# Tuning a minibinder against a Vibrio response regulator

The target is a response regulator transcription factor from Vibrio, possibly just one domain of it. Its binding site combines a loop carrying phenylalanine, cysteine and threonine with a helix whose nonpolar face ends near an aspartate. All structures here are models, and every binding outcome is predicted from them rather than measured.

Target sequence: MEQANHSGLIDSKQAVRIQSLFKLTKSETALLSHLDFCSTNAQIGERACKSEHTVKRHLRQIYKKLGVNSRVQLICKLADQTPEADHEYDKAKSHIETLAAFQRYRTGEDQRTFEETGLTPKAISDSINWSIETLSKIYLP

Starting minibinder, 82 residues: SVVALLQRLAPLVARRSPENGAAIRSRAARLAAQKRPSRRAMRDLVRFLVENLPRGEDEDGVVPEEVARVLARLFRELRKRN

The predicted pose of the binder on its target:
């Protein structure tokens, strides 16, 4: 008998990242944390405090958003989102957060002084350069 | 361990597909020869199991327990090697 209640297929850090990357709702993300390989939808529902019908509906939406058609394909997709993909996502998120913070400061939405924001000219420049490089790879190969 | 699980899985699979049973034994042997299996090796194994052991596609998408044990261990190992 497998005891598979050790946080499911993915940990919470991975779940947040997948939520952001594929635009999952909080409910869908929570269900993903209860997913394992051998549990029926009813068993997942017991763990998540949801009906089997609700589990099926959420899984169908998760599959649609991730572009897969089955739990097995989902498993494969999640394996591909392991640390090298995690690292690139974390790097992208950090740069996007830096640029978003700078835009809030520049437009006056954030009225703190530049020093109070924690931004540095180097961090902003690094994020701009990363953005140019990334967009260039996509559109100017 | 993943190697021990694969060794138990191989004869079960070989009954339906001698080719897939042999492939599982070969992958187990290669993994056993490694002190620290690479992430790529583990991802390739996940893909192989998903693509070549089709017993997991019922209404709920439940996989056979023996396959599920291998997959669960592989995901645990993949998380450790970040």
């Amino acid at each position: 008998m497998e005891q598979a209640n050790h946080s499911g297929l993915i940990d919470s850090k991975q779940a947040v990242r997948i939520q952001s990357l594929f635009k999952l709702t909080k409910s869908e993300t929570a269900l993903l944390s209860h997913l394992d390989f051998c549990s029926t939808n009813a068993q997942i529902g017991e763990r998540a405090c949801k009906s089997e019908h609700t589990v099926k509906r959420h899984l169908r939406q998760i599959y649609k958003k991730l572009g897969v058609n089955s739990r097995v394909q989902l498993i494969c997709k999640l394996a591909d989102q392991t640390p090298e993909a995690d690292h690139e996502y974390d790097k992208a998120k950090s740069h996007i957060e830096t640029l978003a913070a700078f835009q809030r400061y520049r437009t006056g939405e954030d009225q703190r002084t530049f020093e109070e924001t924690g931004l540095t000219p180097k961090a902003i420049s690094d994020s701009i350069n990363w953005s140019i490089e990334t967009l260039s790879k996509i559109y100017l190969p | 361990s993943v190697v021990a699980l694969l060794q138990r899985l191989a004869p079960l699979v070989a009954r339906r597909s001698p080719e897939n049973g042999a492939a599982i034994r070969s992958r187990a042997a290669r993994l056993a020869a490694q002190k620290r299996p690479s992430r790529r090796a583990m991802r390739d194994l996940v893909r192989f199991l998903v693509e070549n052991l089709p017993r997991g596609e019922d209404e709920d998408g439940v996989v056979p327990e023996e396959v599920a044990r291998v997959l669960a261990r592989l995901f645990r190992e993949l998380r450790k090697r970040n």

The binder presents helix 3, helix 4 and the loop between them to the target. Each design mutates the reference, meaning the best binder so far, and is compared with it. Mutations always refer to the binder.

## Design 1: E59D/V62L

The binder receives two loop mutations, E59D/V62L. E59 has no persistent target contact, while V62 rests on target C38 and T40. The predicted outcome for binding is a decline. The variant cannot be placed reliably, so neither mutation can be blamed, and the starting binder remains the reference.

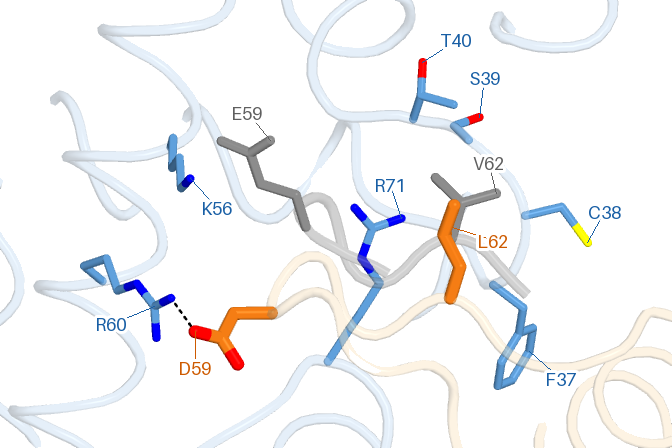
E59D/V62L near target C38, T40 and K56, with old side chains gray, new ones orange and target residues blue. In every panel, a dashed line is a polar contact in that particular model; some don't hold up in repeat predictions, and the text doesn't count them.

## Design 2: R47K/R76L

Here R47K/R76L is examined. R47 in helix 3 forms a salt bridge with target D80; R76 in helix 4 has no lasting contact. Predicted binding is diminished, and the binding geometry is uncertain. Lysine keeps the charge but lacks arginine's broad hydrogen-bonding head, which may matter.

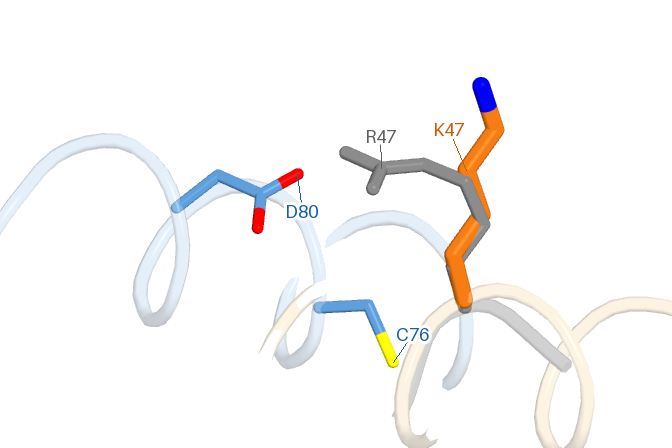
R47K beside target C76 and D80.

## Design 3: R47E/E57D

R47E/E57D reverses the charge paired with target D80 and shortens loop residue E57, which grazes target S70. The computed outcome against the reference is a loss. No trustworthy complex emerges, although repulsion between binder E47 and target D80 is plausible.

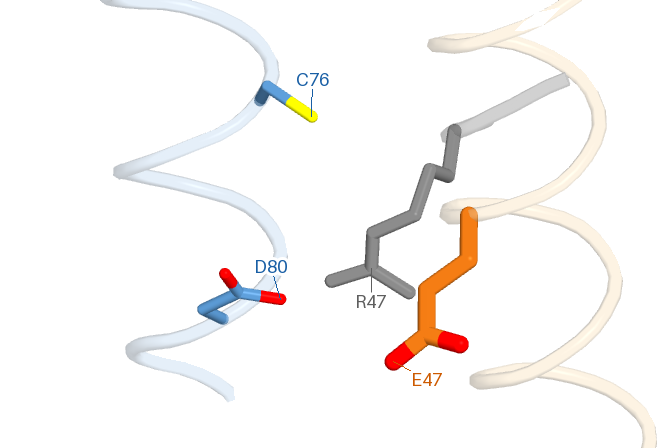
R47E, overlaid on the reference pose, near target C76 and D80.

## Design 4: V62W/R79D

V62W/R79D alters the valine on target C38 and T40, and a helix 4 arginine that hydrogen-bonds to the target's L9 backbone and touches its D11 and Q14. Predicted affinity is lower than the reference's. Placement is unreliable, so crowding by tryptophan and repulsion from target D11 are only conjectures.

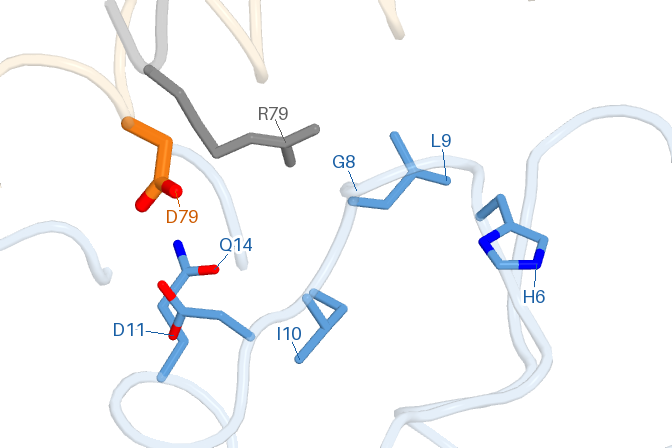
R79D near target L9, D11 and Q14.

## Design 5: E59K/L78V

The next change is E59K/L78V. E59 holds no regular contact, and L78 in helix 4 only brushes target A79. The modelled result is a decline in binding. The variant finds no convincing position, and these sparse contacts do not explain why.

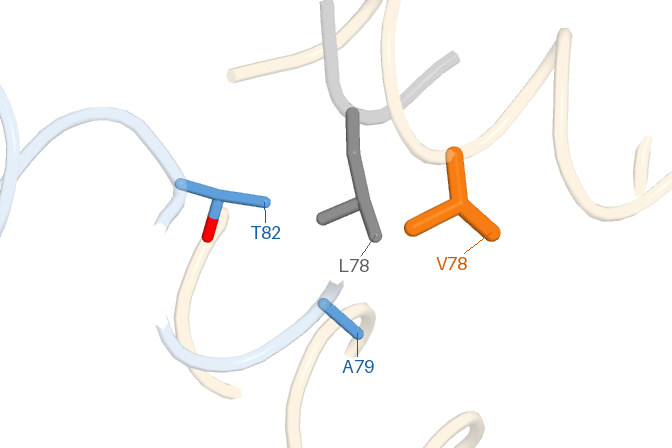
L78V, overlaid on the reference pose, near target A79 and T82.

## Design 6: E59W/R76S

E59W/R76S replaces two charged residues, neither consistently touching the target. Binding is predicted to be diminished. Again the complex is poorly defined, leaving the cause unknown. The starting binder is still the reference.

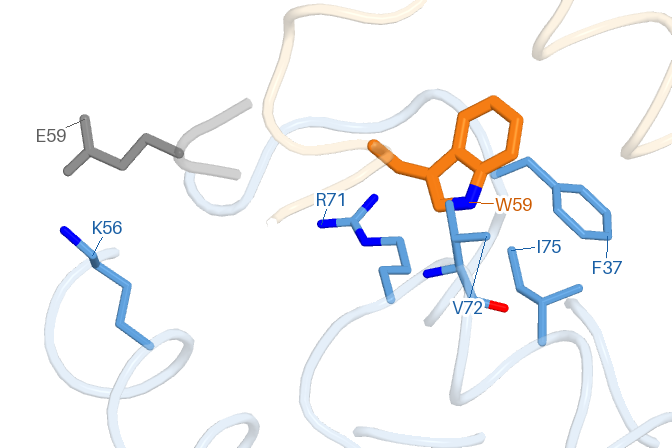
E59W, overlaid on the reference pose, near target F37, K56 and R71.

## Design 7: V62A/F75L

V62A/F75L shrinks the valine on target C38 and T40, and the helix 4 phenylalanine lying against target F37, I75, L78 and A79. The predicted outcome is roughly a wash, so the reference stays.

A62 only skims the target loop, while L75 keeps target F37 and A79. Binder D60 loses a hydrogen bond to target N41, but binder L78 now packs against target A79, perhaps compensating.

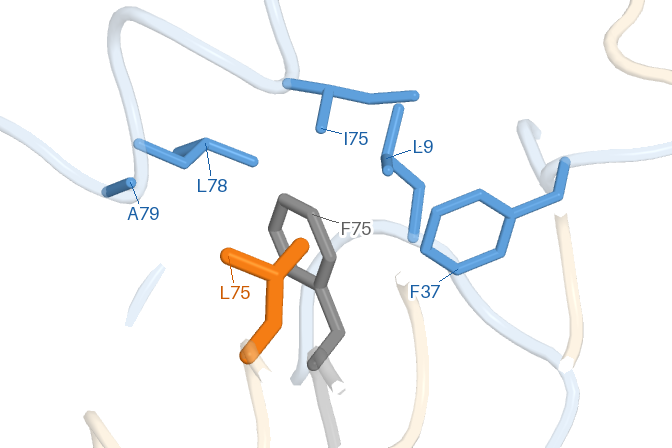
F75L among target F37, I75, L78 and A79.

## Design 8: V50A/N82Q

In V50A/N82Q, the helix 3 valine sits on target V72 and C76, and the terminal asparagine just reaches target P83. Computed affinity is higher, and this design becomes the reference.

A50 retains target C76, and Q82 has no stable contact. The binder shifts: its V46 meets target C76 and D80, its L53 meets target V72, and its R39 leaves target P83. The smaller alanine may let helix 3 settle closer, though its effect is not isolated.

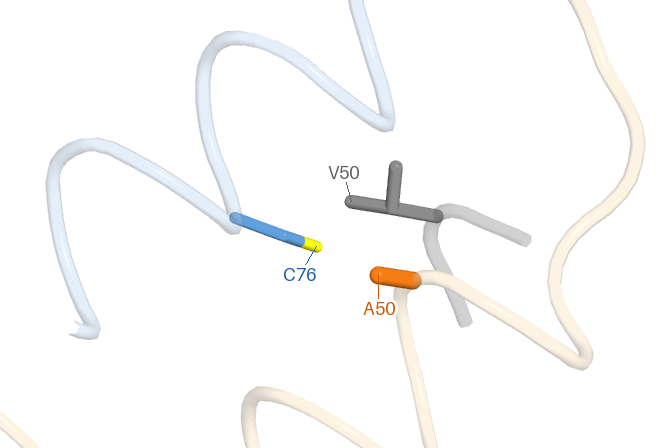
V50A beside target C76, with the old binder overlaid on the new pose.

## Design 9: R55D/A68G

The binder now receives R55D/A68G. Loop residue R55 leans on target S70, and A68 in helix 4 on target F37 and C38. The predicted outcome is an improvement, and both mutations carry forward.

D55 keeps its contact and adds a hydrogen bond to target S70, while G68 scarcely reaches its former partners. A carboxylate suits a serine hydroxyl, making that bond the likelier, but unproven, source of the gain.

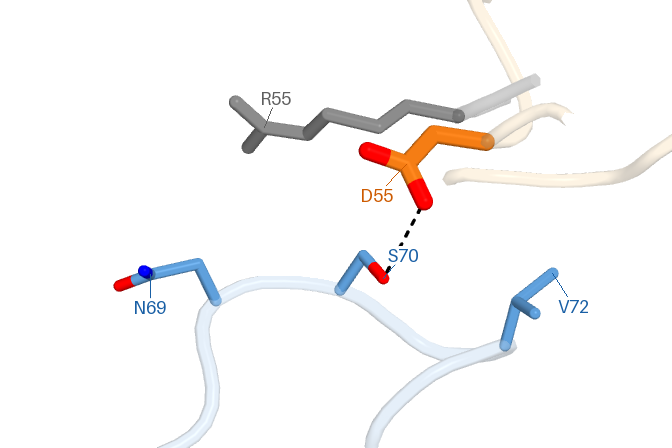
R55D near target N69, S70 and V72.

## Design 10: D60E/V63A

Here D60E/V63A is examined. Loop residue D60 touches target T40 and N41, hydrogen-bonds to N41's side chain and backbone, and bonds through its own backbone to target R71. Neighbouring V63 packs and pairs backbones with target F37. Predicted binding is greatly diminished.

E60 loses target T40, R71 and the N41 side-chain bond, remaining near acidic E52. A63 keeps only the backbone pairing. Binder D55 trades target S70 for Q73, suggesting that the loop's fit is disturbed.

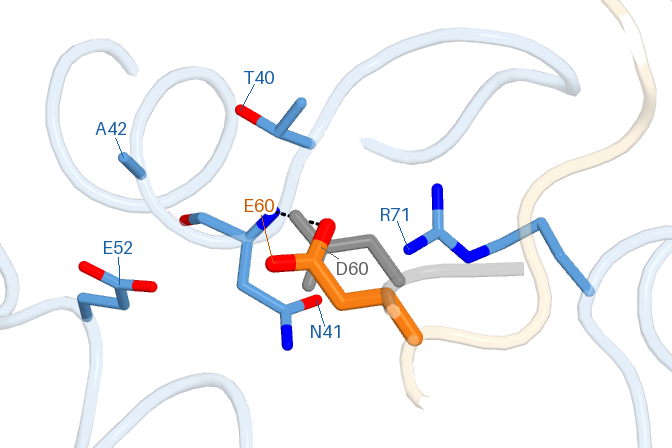
D60E among target T40, N41, E52 and R71.

## Design 11: L71A/R79T

L71A/R79T changes helix 4, where L71 rests on target F37 and R79 engages the target's L9 backbone, D11 by a salt bridge, and Q14. The modelled outcome is a loss.

A71 still touches target F37, but T79 contacts target A79 instead of arginine's partners. Threonine is probably too short to reach them, and it carries no charge.

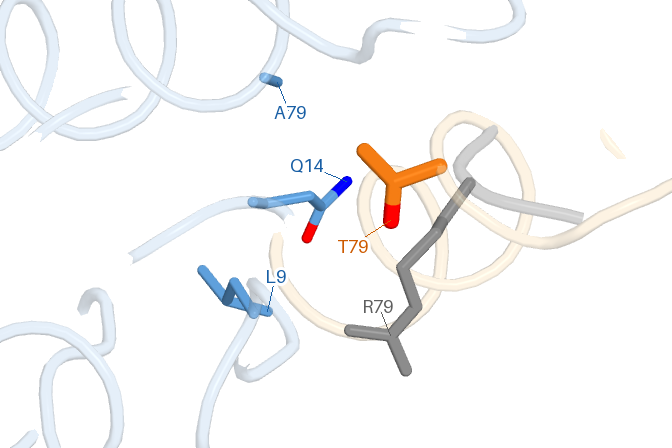
R79T near target L9, Q14 and A79, with the old binder overlaid on the new pose.

## Design 12: R47D/A72L

R47D/A72L replaces the arginine that bridges to target D80 and touches T82, and a helix 4 alanine grazing target L9 and F37. Expected affinity is far lower.

L72 packs against target F37, but D47 sits close to target D80, and binder V46 loses target A79. Turning an attraction into a repulsion likely outweighs any added packing.

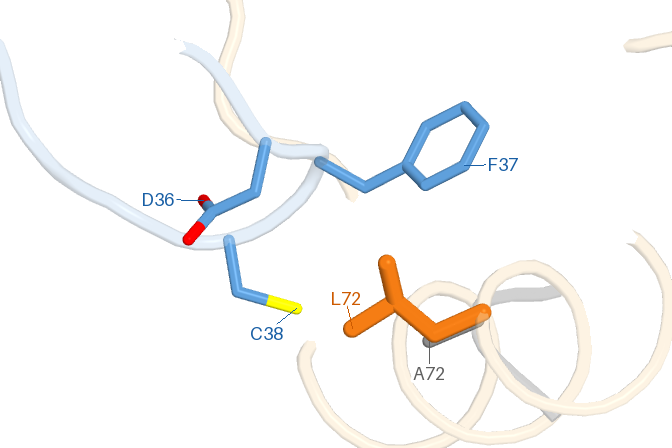
A72L near target D36, F37 and C38, with the old binder overlaid on the new pose.

## Design 13: R40N/R47Y

The change is R40N/R47Y, at helix 3 arginines that form salt bridges with target D86 and D80, respectively. The predicted outcome is a steep decline.

N40 makes no lasting contact, and Y47 hydrogen-bonds to target D80. A neutral hydroxyl seems a poor substitute for charge here, although both bridges vanish together and their costs cannot be separated.

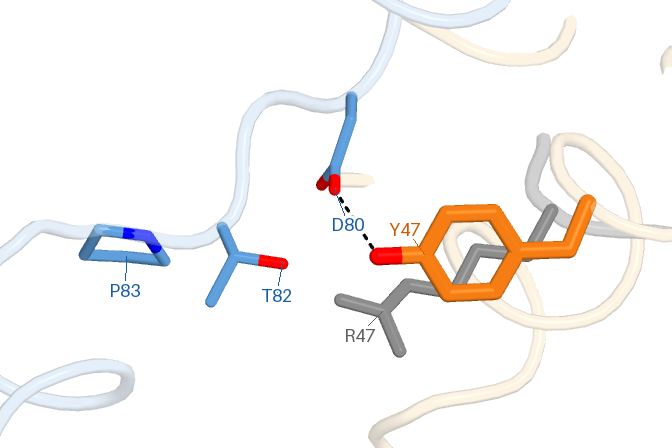
R47Y near target D80, T82 and P83.

## Design 14: A50I/D60Q

A50I/D60Q enlarges the alanine on target C76 and the aspartate engaging target T40, N41 and R71. Modelled binding is sharply diminished.

I50 keeps target C76, but binder V46 loses it, and binder D55 leaves target S70. Q60 hydrogen-bonds to target E52, yet gives up T40 and the N41 side-chain bond. As with glutamate, extra length at position 60 may matter more than charge; isoleucine's bulk could also contribute.

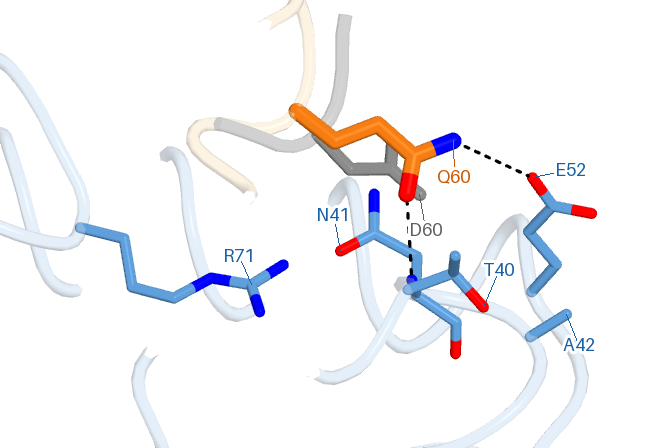
D60Q among target T40, N41, E52 and R71.

## Design 15: E59D/V62Y

E59D/V62Y revisits the loop, where E59 now forms a salt bridge with target K56 and V62 covers target C38 and T40. The computed outcome is a large loss.

Both new residues keep those partners. However, binder D60 loses its bond to the target's N41 backbone, and binder V46 leaves target A79 and D80. The aromatic ring may displace the binder, but the shorter D59 could equally be responsible.

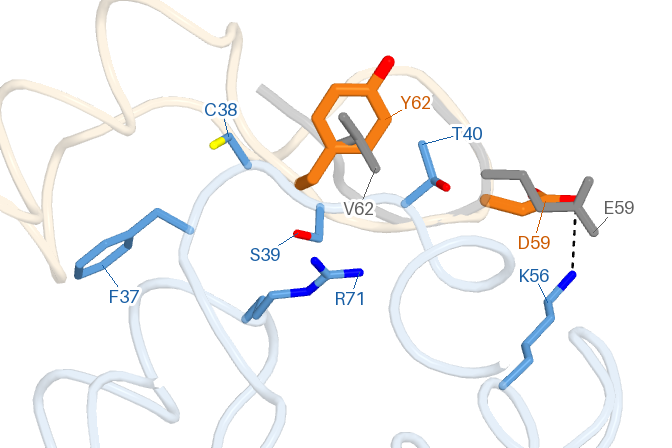
E59D/V62Y near target C38, T40 and K56.

## Design 16: L49M/R79T

L49M/R79T mutates a helix 3 leucine lightly touching target C76, and the arginine reaching target L9, D11 and Q14. Predicted affinity is much lower.

M49 has no persistent contact, and T79 lies against target A79 and T82. The binder shifts, gaining helix 4 contacts with target I10 and F37 while its V46 and L53 lose packing. A second decline with R79T suggests that arginine helps position the binder.

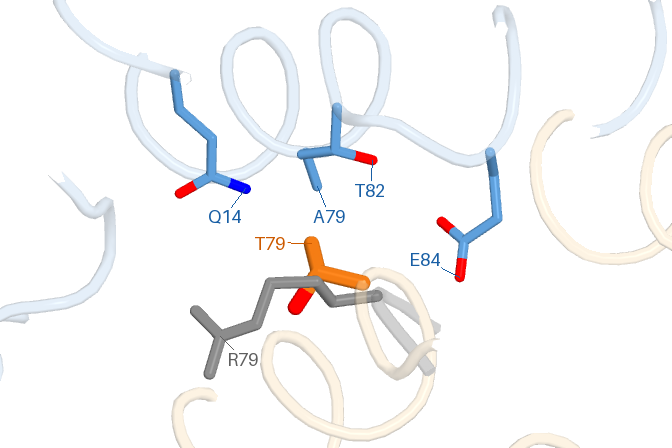
R79T near target Q14, A79 and T82, with the old binder overlaid on the new pose.

## Design 17: V62L/A72T

The binder receives V62L/A72T. V62 sits on target C38 and T40, while A72 brushes target L9 and F37. The predicted outcome is an improvement, making this the new reference.

L62 adds target S39, whereas T72 remains peripheral. Binder R47 gains packing on target D80, though binder V46 loses target C76 and binder V63 its backbone bond to target F37. Leucine may cover the loop better, but it accompanied a decline in design 1, so any benefit seems to depend on context.

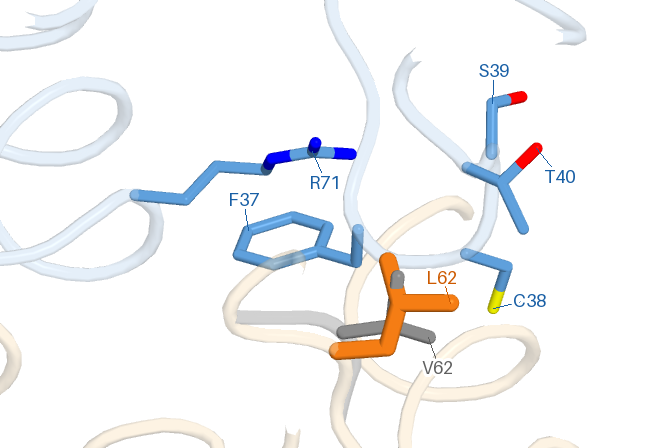
V62L against target C38, S39 and T40.

## Design 18: V46R/V67I

Here V46R/V67I is examined. V46 in helix 3 rests on target A79 and D80; V67 in helix 4 has no regular contact. Binding is predicted to be greatly diminished.

R46 keeps only target A79, forming no salt bridge, and I67 stays uninvolved. Binder R47 loses its hydrogen bond to target T82, and binder Q82 leaves target Q81. Arginine may be too long for this spot.

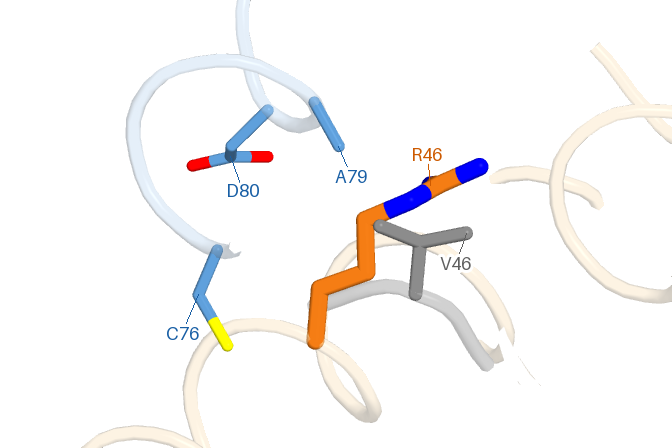
V46R near target C76, A79 and D80.

## Design 19: S17D/V46R

S17D/V46R changes a loop serine without lasting target contact, and the valine on target A79 and D80. The modelled outcome is a heavy loss.

D17 stays uninvolved, and the contact losses of design 18 recur, although binder R79 gains a salt bridge with target D11. The repeated pattern points to V46R as the likely cause.

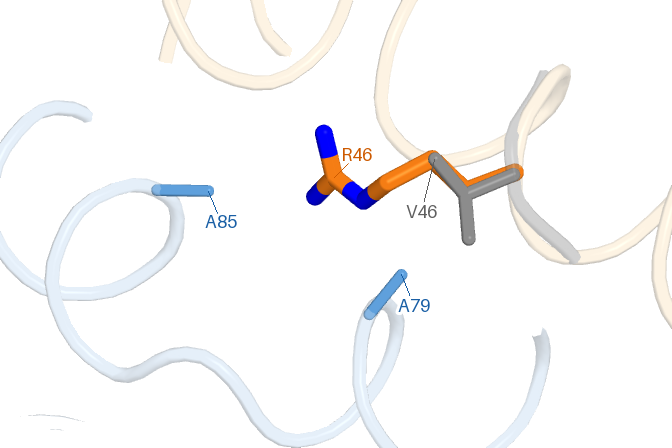
V46R near target A79 and A85, with the old binder overlaid on the new pose.

## What the target wants from a binder

The best binder is design 17, carrying V50A/R55D/V62L/A68G/A72T/N82Q. Its modelled interface is confident, and its predicted binding is far better than the starting binder's.

Final sequence: SVVALLQRLAPLVARRSPENGAAIRSRAARLAAQKRPSRRAMRDLVRFLAENLPDGEDEDGLVPEEVGRVLTRLFRELRKRQ

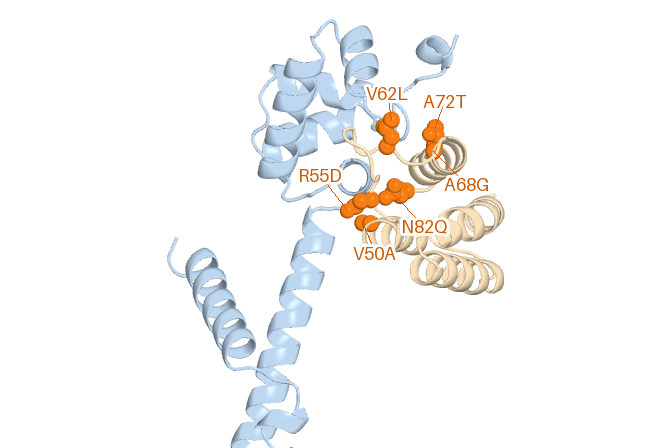
The final complex, with the target pale blue, the binder pale orange and side chains differing from the start as orange spheres.

Because mutations came in pairs, individual preferences are inferences. On helix 3, the predictions favor arginines at 40, 43 and 47, facing target D90, D86 and D80. Beside them, compact V46 and A50 suit target A79 and C76, while binder L53 covers target V72.

In the loop, they favor short aspartates at 55 and 60, hydrogen-bonding to target S70 and N41, and a medium aliphatic residue at 62 over target C38 to T40. On helix 4, nonpolar L71 and F75 meet target F37, with leucine apparently tolerated at 75. Binder R79 reaches the target's N-terminal loop, bonding to the G8 backbone in the final model.

The predictions argue against replacing binder R47 or R79, especially with an acid, and against arginine at 46, bulk at 50, longer side chains at 60 and aromatic rings at 62.